The binder covered a largely nonpolar surface on a helix-turn-helix domain-containing protein from Pseudomonadota. This surface combined a loop near the target's N-terminus with a neighboring patch of strands. The binder was an antibody Fv, made of the variable domains of a heavy chain (HC) and a light chain (LC).

Target sequence: MKDDKTPAPLAYSPLDAARRLGVGRSTIYELIKSGDLEVSKLGQRTLIHADSCDRVLEKFRVKSSSRA

Starting design: VH: EVQLVESGGGLVQPGGSLRLSCAASGFTFSKYWMSWVRQAPGKGLEWVANINPRGSSTYYLDSLKGRFTISRDNAKNSLYLQMNSLRAEDTAVYYCARFDVPEFMGLDPWGQGTLVTVSS VL: DIQMTQSPSSLSASVGDRVTITCRASQGIIILLAWYQQKPGKAPKLLLYAADILQSGVPSRFSGSGSGTDFTLTISSLQPEDFATYYCQQVYSGSGTFGQGTKVEIK

Predicted starting complex, target first:
């Protein structure tokens, strides 16, 4: 196969967001509570907006770098 | 009420070009993703393209990349589909539809569609 | 792209029958699946989203279930106005692909 045609998701489950951000599930729920991760509640499920995950990744990289 | 009205369909020869428009009203157009979906006569729905609210991200059916371009003008509440190098298999009714990504509600509403016929 | 496969492609049923249509995604899409009804000469109409949430104005005889890759649309007691073609769509990625459709015909 020439290409893996897996398109980027618009949302993550909390588990998948934890894997993407390299953090535990408790940290994911803290980020939801703080508003750093944007979510939609669909029935009993919490879905984390993919673009907010990307913003969190960038925010933590920049803040970690600037503390030096 | 929320309305989407497509226009710009018609008869075109193979290899030709056509630009479809979709006029939106009754909602804040700039807050929503928009879709083009087509349906060949007697066939099923085929997703064509999506565009995010700012117009900064676009998505296409793989077989259409390079020939079709989705765009939007938020000041005019308008969505567009530029279709180049048209082929007979592009003959279809083309629908525009609103896509509410924060609610993940799928496509609602849909326009009435505009017919594109590609025939020599 | 994520492939969506519906089954069956068509079926014949009588008024009052329970009808079940399935949709399978080529990869996990959580619950980010929509169902549409289309009657001849009309634009599609959204029936359900998030696999099992009924769109406003849709009769309660329509229901949905599933998560991950396998999803089901059920019509509990088919009515004359339900003879139509039904489509699923994944809204998990930016490339929102459709299933091929299921035509429900009068027996």
């Amino acid at each position: 196969m020439k290409d893996d045609k897996t398109p980027a998701p618009l949302a993550y489950s909390p588990l998948d967001a934890a894997r993407r951000l390299g953090v535990g599930r408790s940290t994911i729920y803290e980020l939801i509570k703080s508003g750093d991760l944007e979510v939609s509640k669909l029935g009993q499920r919490t879905l984390i907006h993919a673009d907010s995950c990307d913003r969190v990744l960038e925010k933590f990289r920049v803040k970690s770098s600037s503390r030096a | 009420e929320v309305q989407l009205v497509e226009s710009g369909g018609g008869l075109v020869q193979p290899g030709g070009s056509l630009r479809l428009s979709c006029a939106a009203s009754g909602f804040t157009f700039s807050k929503y993703w928009m879709s083009w979906v087509r349906q060949a006569p007697g066939k099923g729905l085929e997703w064509v393209a999506n565009i995010n609210p700012r117009g900064s991200s676009t998505y296409y059916l793989d077989s259409l990349k390079g020939r079709f371009t989705i765009s939007r003008d938020n000041a005019k509440n308008s969505l567009y589909l530029q279709m180049n190098s048209l082929r007979a298999e592009d003959t279809a009714v083309y629908y525009c539809a609103r896509f509410d990504v924060p609610e993940f509600m799928g496509l609602d509403p849909w326009g009435q569609g505009t017919l594109v016929t590609v025939s020599s | 792209d994520i492939q969506m496969t519906q089954s069956p492609s068509s079926l014949s049923a009588s008024v009052g029958d329970r009808v079940t249509i399935t949709c399978r995604a080529s990869q996990g899409i959580i619950i980010l699946l929509a169902w549409y009804q289309q009657k001849p000469g009309k634009a599609p109409k959204l029936l359900l989203y998030a696999a099992d949430i009924l769109q406003s104005g849709v009769p309660s005889r329509f229901s949905g279930s599933g998560s991950g890759t396998d999803f089901t649309l059920t019509i509990s007691s088919l009515q004359p106005e339900d003879f139509a073609t039904y489509y699923c769509q994944q809204v998990y990625s930016g490339s929102g692909t459709f299933g091929q459709g299921t035509k429900v015909e009068i027996k």

Residues are numbered sequentially along each chain, not by an antibody convention, and those without an HC or LC label belong to the target. All structures and outcomes here came from prediction, and no affinity was measured. Each round altered the running best, initially the starting design, and was compared with it.

## Round 1: HC Phe104

The first substitution was HC Phe104 to Tyr, in CDR-H3, where the ring lay against Leu10, Ala11 and Leu42. Predicted binding was weaker, and the change was dropped. The variant could not be placed reliably, but a hydroxyl may have been costly to bury among these nonpolar side chains.

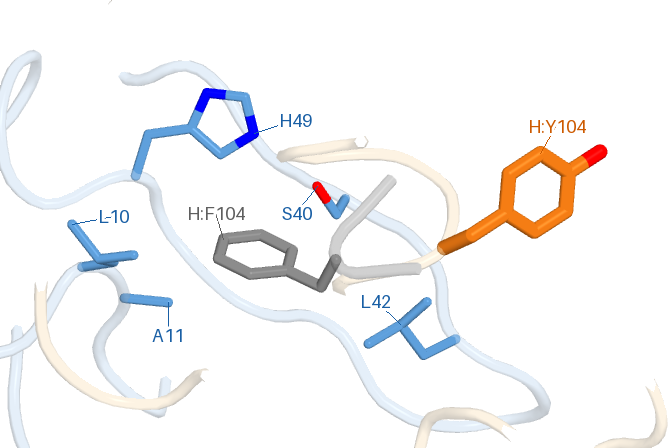
HC Phe104 to Tyr near Leu10, Ala11 and Leu42, with the old side chain gray, the new one orange and target residues blue. Only one of the repeated predictions is pictured each time, with dashes for its possible hydrogen bonds; a bond that most other predictions lack is treated as absent in the text.

## Round 2: LC Ser95

LC Ser95, which grazed Pro7 from CDR-L3, was changed to Pro. The variant ranked lower and was set aside. Its pose was uncertain; proline restricts the backbone and may have distorted the loop.

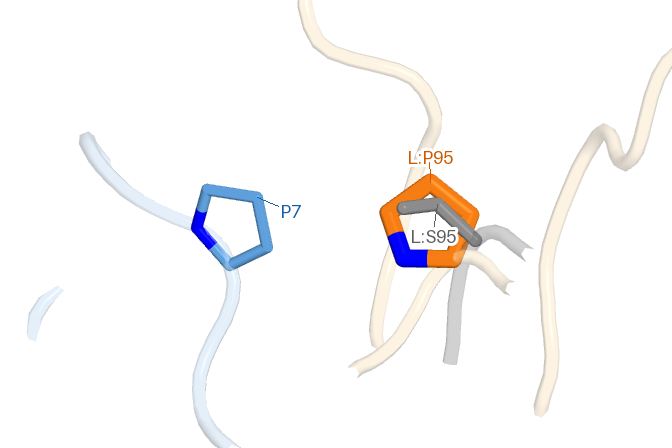
LC Ser95 to Pro, beside Pro7.

## Round 3: LC Ala50 and Tyr92

LC Ala50 to Thr was paired with LC Tyr92 to Met. The alanine touched Leu42, while the tyrosine rested on Pro9 and made a backbone-to-backbone hydrogen bond with Leu10. The result was a far poorer predicted binder, and neither change was kept. No dependable pose emerged, and either crowding at Leu42 or loss of the ring could have contributed.

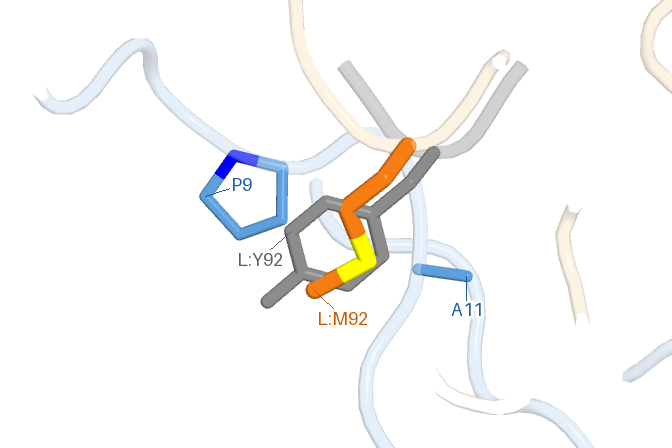
LC Tyr92 to Met with Pro9 and Ala11, overlaid on the earlier design's pose.

## Round 4: HC Gly55

HC Gly55 to Ser altered a CDR-H2 position with no persistent target contact. Predicted binding was essentially unchanged, so glycine stayed. Serine made no lasting contact either, which probably explained the indifference.

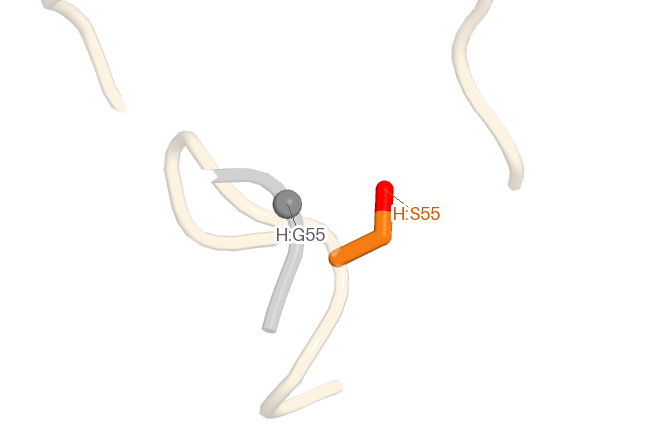
HC Gly55 to Ser, with no target residue close enough to draw.

## Round 5: LC Ala50 and Tyr92

The residues touching Leu42 and Pro9 were varied again, as LC Ala50 to Gly and LC Tyr92 to Thr. This pair was computed to be highly unfavorable and was discarded. The complex was not modelled with confidence. Both changes removed nonpolar surface, a plausible cost that could not be divided between them.

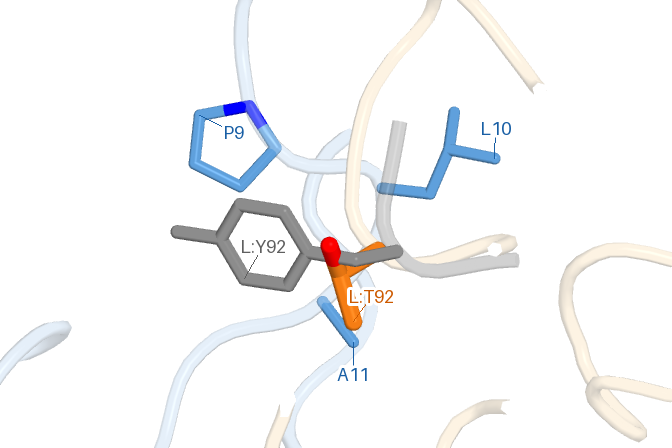
LC Tyr92 to Thr, near Pro9, Leu10 and Ala11.

## Round 6: LC Ile30

In CDR-L1, LC Ile30 sat against Tyr12 and Leu47 and was changed to Arg. Predicted binding was much weaker, so isoleucine remained. With no trustworthy pose, the reason could only be inferred: a charged group probably suited this hydrophobic patch poorly, especially near Arg45.

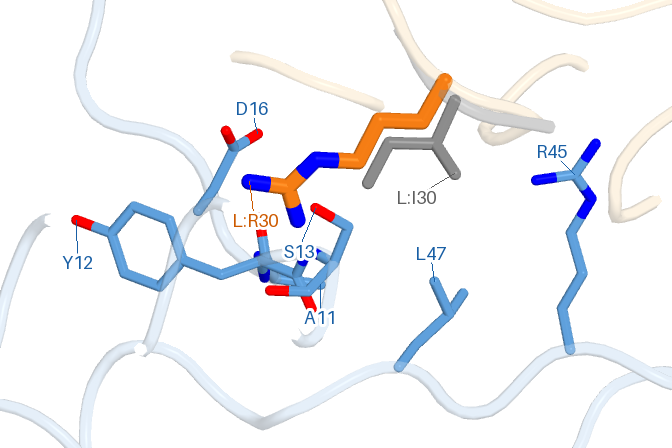
LC Ile30 to Arg near Tyr12, Arg45 and Leu47, overlaid on the earlier design's pose.

## Round 7: LC Ile30

LC Ile30 to Trp tested another side chain against Tyr12 and Leu47. It ranked about level and was not adopted. Tryptophan kept both contacts and reached Ser13, while LC Tyr49 met Leu42 and LC Ala50 gained a backbone hydrogen bond to Arg45. However, HC Phe104 lost its hold on Leu10, Ala11 and Leu42. The position apparently accepted hydrophobic bulk, with gains on one chain offset on the other.

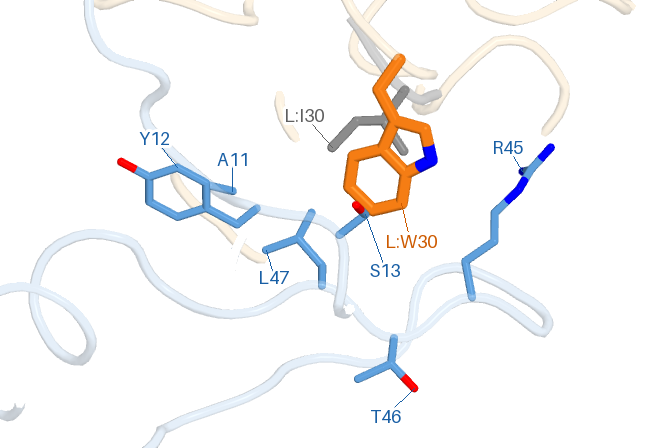
LC Ile30 to Trp, near Tyr12, Ser13 and Leu47.

## Round 8: LC Gln27 and Ile31

LC Gln27 to Leu came with LC Ile31 to Glu. The glutamine brushed Thr6 and Pro7, and the isoleucine leaned on Arg45. The pair ranked far lower and was dropped, with no reliable pose. Glutamate might have paired with Arg45, but isoleucine may have been more useful against the arginine's hydrocarbon stem. Neither substitution was isolated.

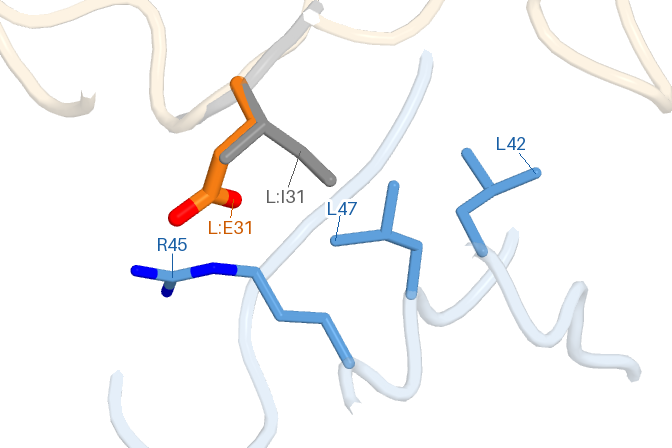
LC Ile31 to Glu with Leu42, Arg45 and Leu47, overlaid on the earlier design's pose.

## Round 9: LC Tyr92

LC Tyr92 to Lys, made alone, replaced the ring resting on Pro9. The variant was a poorer predicted binder and was not retained. Its placement was uncertain, but aromatic faces stack well on proline, and lysine, like methionine and threonine before it, offered no such face.

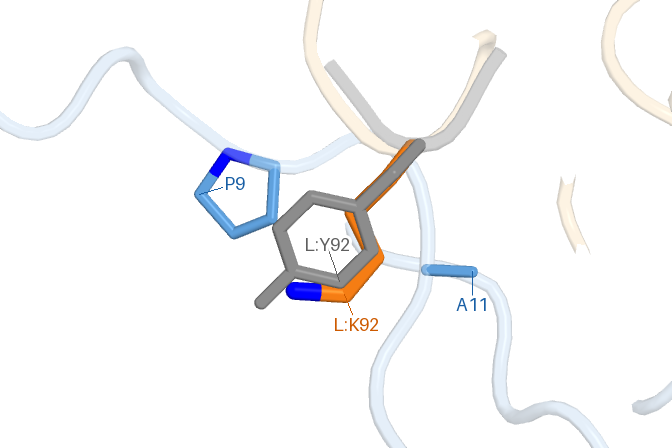
LC Tyr92 to Lys, near Pro9 and Ala11.

## Round 10: HC Val101 and LC Val91

HC Val101 to Thr and LC Val91 to Phe both involved Leu10, which the first valine pressed against and the second only skimmed. Predicted binding became much weaker, and both valines stayed. The model gave no convincing pose. Added polarity, added bulk or both may have disturbed the fit around Leu10.

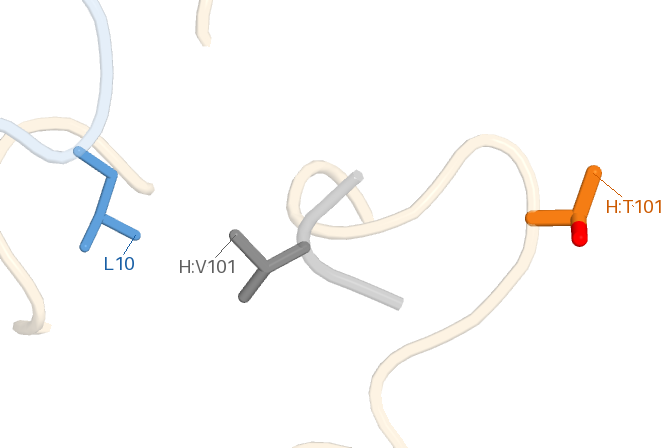
HC Val101 to Thr beside Leu10, overlaid on the earlier design's pose.

## Round 11: LC Leu32 and Gly94

LC Leu32, in contact with Leu47, became Ser, while LC Gly94, lightly touching Ala8 and Leu10, became Lys. The combination was computed to be strongly unfavorable and was abandoned. Its geometry was unresolved, though lost hydrophobic contact with Leu47 or a charge near Leu10 could have been responsible.

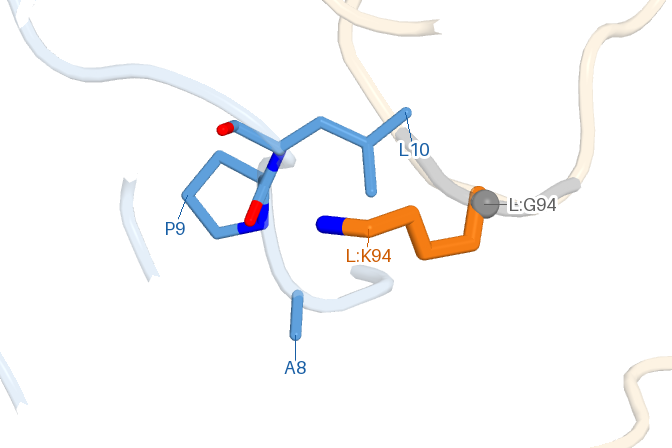
LC Gly94 to Lys near Ala8, Pro9 and Leu10, overlaid on the earlier design's pose.

## Round 12: LC Ser93

LC Ser93 to Pro changed a residue lying against Pro7. The design ranked much lower, so serine remained. No pose was credible, but proline may have strained the backbone next to LC Tyr92, which hydrogen-bonded to Leu10.

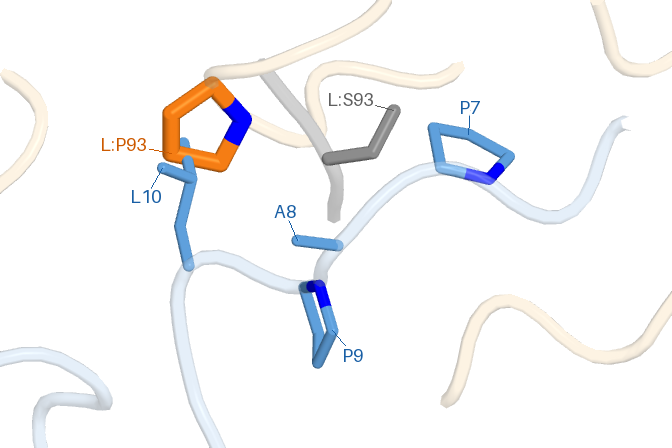
LC Ser93 to Pro beside Pro7 through Leu10, overlaid on the earlier design's pose.

## Round 13: HC Phe99 and LC Leu32

HC Phe99 to Trp was combined with LC Leu32 to Thr; the original residues contacted Leu10 and Leu47, respectively. This made a much poorer predicted binder, and neither change survived. The binding mode was uncertain. Tryptophan may have crowded Leu10, or threonine may have been too small and polar for Leu47.

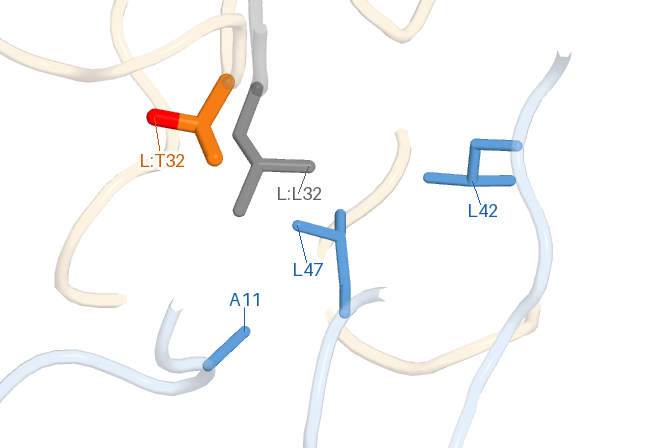
LC Leu32 to Thr near Ala11, Leu42 and Leu47, overlaid on the earlier design's pose.

## Round 14: LC Gln27

LC Gln27, in glancing contact with Thr6 and Pro7, was changed to His. Predicted binding hardly moved, and the starting design remained the running best. Histidine settled against Thr6, but this peripheral contact seemed to add little.

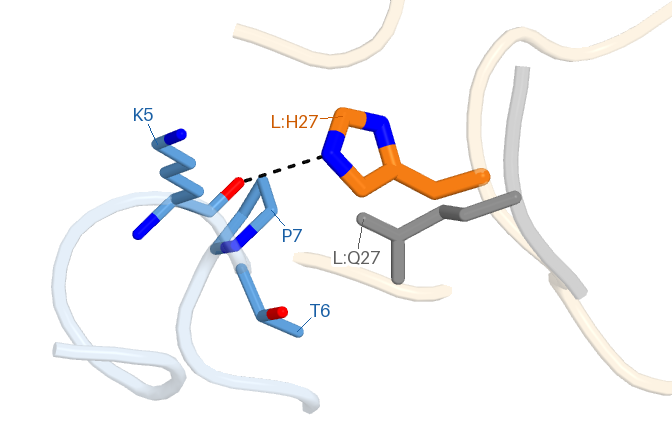
LC Gln27 to His, near Lys5, Thr6 and Pro7.

## Round 15: HC Pro102 and LC Gly96

HC Pro102 to Lys accompanied LC Gly96 to Ser. The proline made a backbone hydrogen bond to Ser40, and the glycine had no stable contact. Predicted binding was stronger, and the pair became the running best. Lysine kept the Ser40 bond, formed a salt bridge with Glu38, and added both packing and a backbone hydrogen bond with His49. Serine still did not engage the target. The contacts suggested that lysine suited this polar edge, although an effect of serine on its loop could not be excluded.

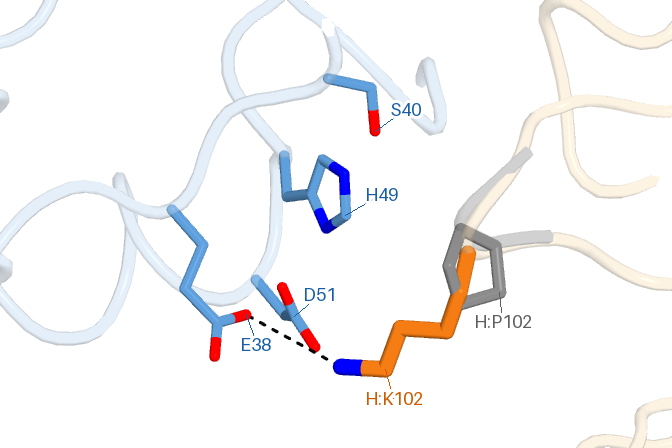
HC Pro102 to Lys, near Glu38, Ser40, His49 and Asp51.

## Round 16: HC Lys102 and LC Leu32

HC Lys102, engaging Glu38, Ser40 and His49, became Arg, and LC Leu32, touching Leu47, became Ile. The variant ranked about the same and was not carried forward. Arginine preserved the lysine's contacts and added a salt bridge with Asp51 and another hydrogen bond to His49. Isoleucine still met Leu47, as HC Phe104 now did too. The extra polar contacts may have merely repaid the cost of shedding water, or the substitutions may have offset each other.

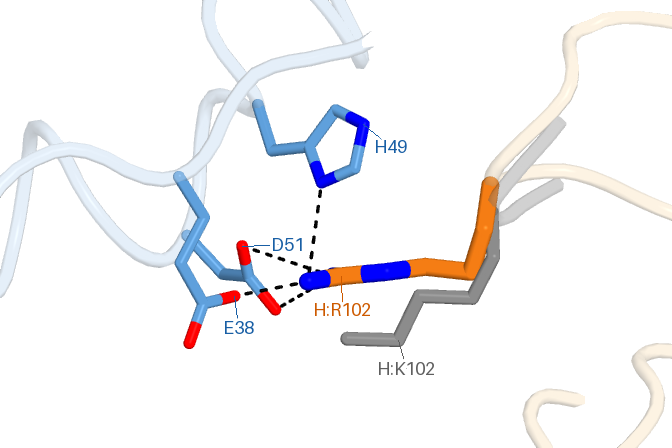
HC Lys102 to Arg, near Glu38, His49 and Asp51.

## Round 17: LC Ser93

LC Ser93 to Thr revisited the residue against Pro7. The substitution was computed to be favorable and joined the running best. Threonine made only faint contacts with Ala8, Pro9 and Leu10, which did not explain the gain. Its branched side chain may have steadied the loop while keeping the backbone NH that proline lacked.

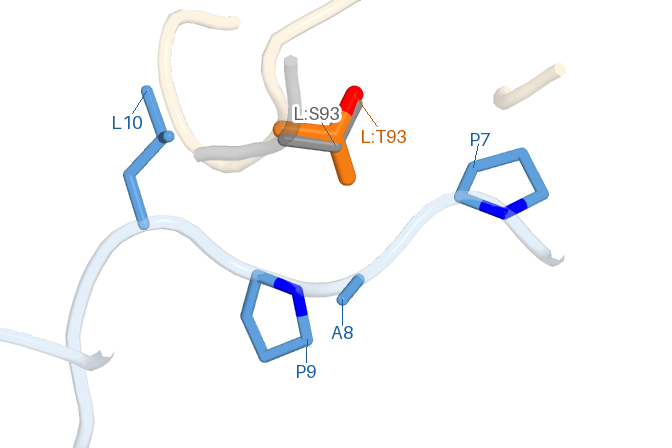
LC Ser93 to Thr, beside Pro7 through Leu10.

## Round 18: LC Ile53 and Gly94

LC Ile53 to Leu was made with LC Gly94 to Pro. The isoleucine contacted Leu42, and the glycine just reached Ala8 and Leu10. The result was a better predicted binder, and both changes were kept. Leucine maintained the Leu42 contact, while proline nestled against Leu10. Proline plausibly added nonpolar surface and stiffened the loop, but the credit belonged to the pair.

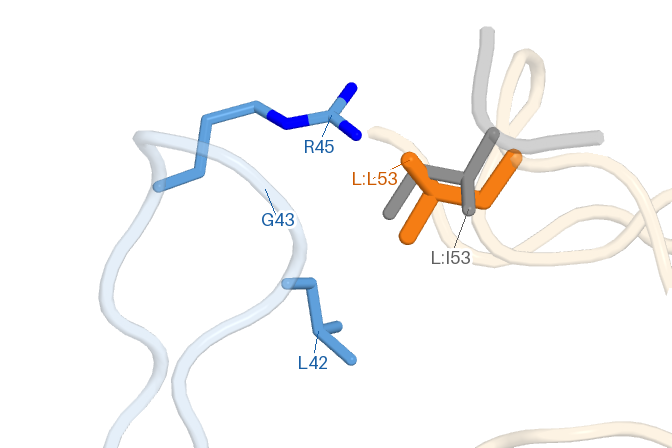
LC Ile53 to Leu, near Leu42, Gly43 and Arg45.

## The final design

The round 18 design was the overall best, ranking far higher than the start, with a confidently predicted interface. It carried HC Pro102 to Lys, plus LC Ile53 to Leu, Ser93 to Thr, Gly94 to Pro and Gly96 to Ser.

Final design: VH: EVQLVESGGGLVQPGGSLRLSCAASGFTFSKYWMSWVRQAPGKGLEWVANINPRGSSTYYLDSLKGRFTISRDNAKNSLYLQMNSLRAEDTAVYYCARFDVKEFMGLDPWGQGTLVTVSS VL: DIQMTQSPSSLSASVGDRVTITCRASQGIIILLAWYQQKPGKAPKLLLYAADLLQSGVPSRFSGSGSGTDFTLTISSLQPEDFATYYCQQVYTPSSTFGQGTKVEIK

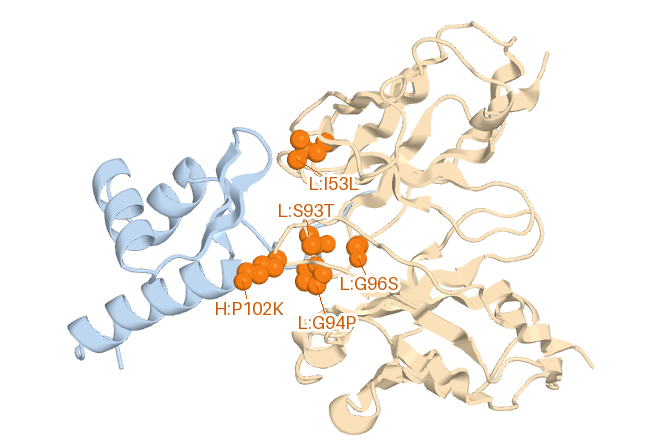
The whole final complex, with the target pale blue, the binder pale orange and side chains differing from the start as orange spheres.

## What the target wanted

The predictions favored close, hydrophobic enclosure of Leu10, supplied by HC Trp33, Val101 and Phe104 and by LC Pro94. They also favored an aromatic ring at LC position 92, which covered Pro9 while its backbone bonded to Leu10. Across Tyr12, Leu42 and Leu47, they supported nonpolar side chains, as at LC Ile30, Ile31, Leu32, Ala50 and Leu53.

Charge was accommodated at the edges, where LC Asp52 paired with Arg45 and HC position 102 accepted a long basic residue. HC Lys102 retained its contacts with Ser40 and His49 in the final model, but not the Glu38 salt bridge.

The predictions argued against a hydroxyl on the HC Phe104 ring, arginine at LC position 30 and lysine at LC position 92. Paired substitutions also cautioned, less directly, against small polar residues facing Leu47 and larger rings around Leu10. In CDR-L3, they favored threonine at LC position 93 and allowed proline at 94, but disfavored proline at 93 and 95.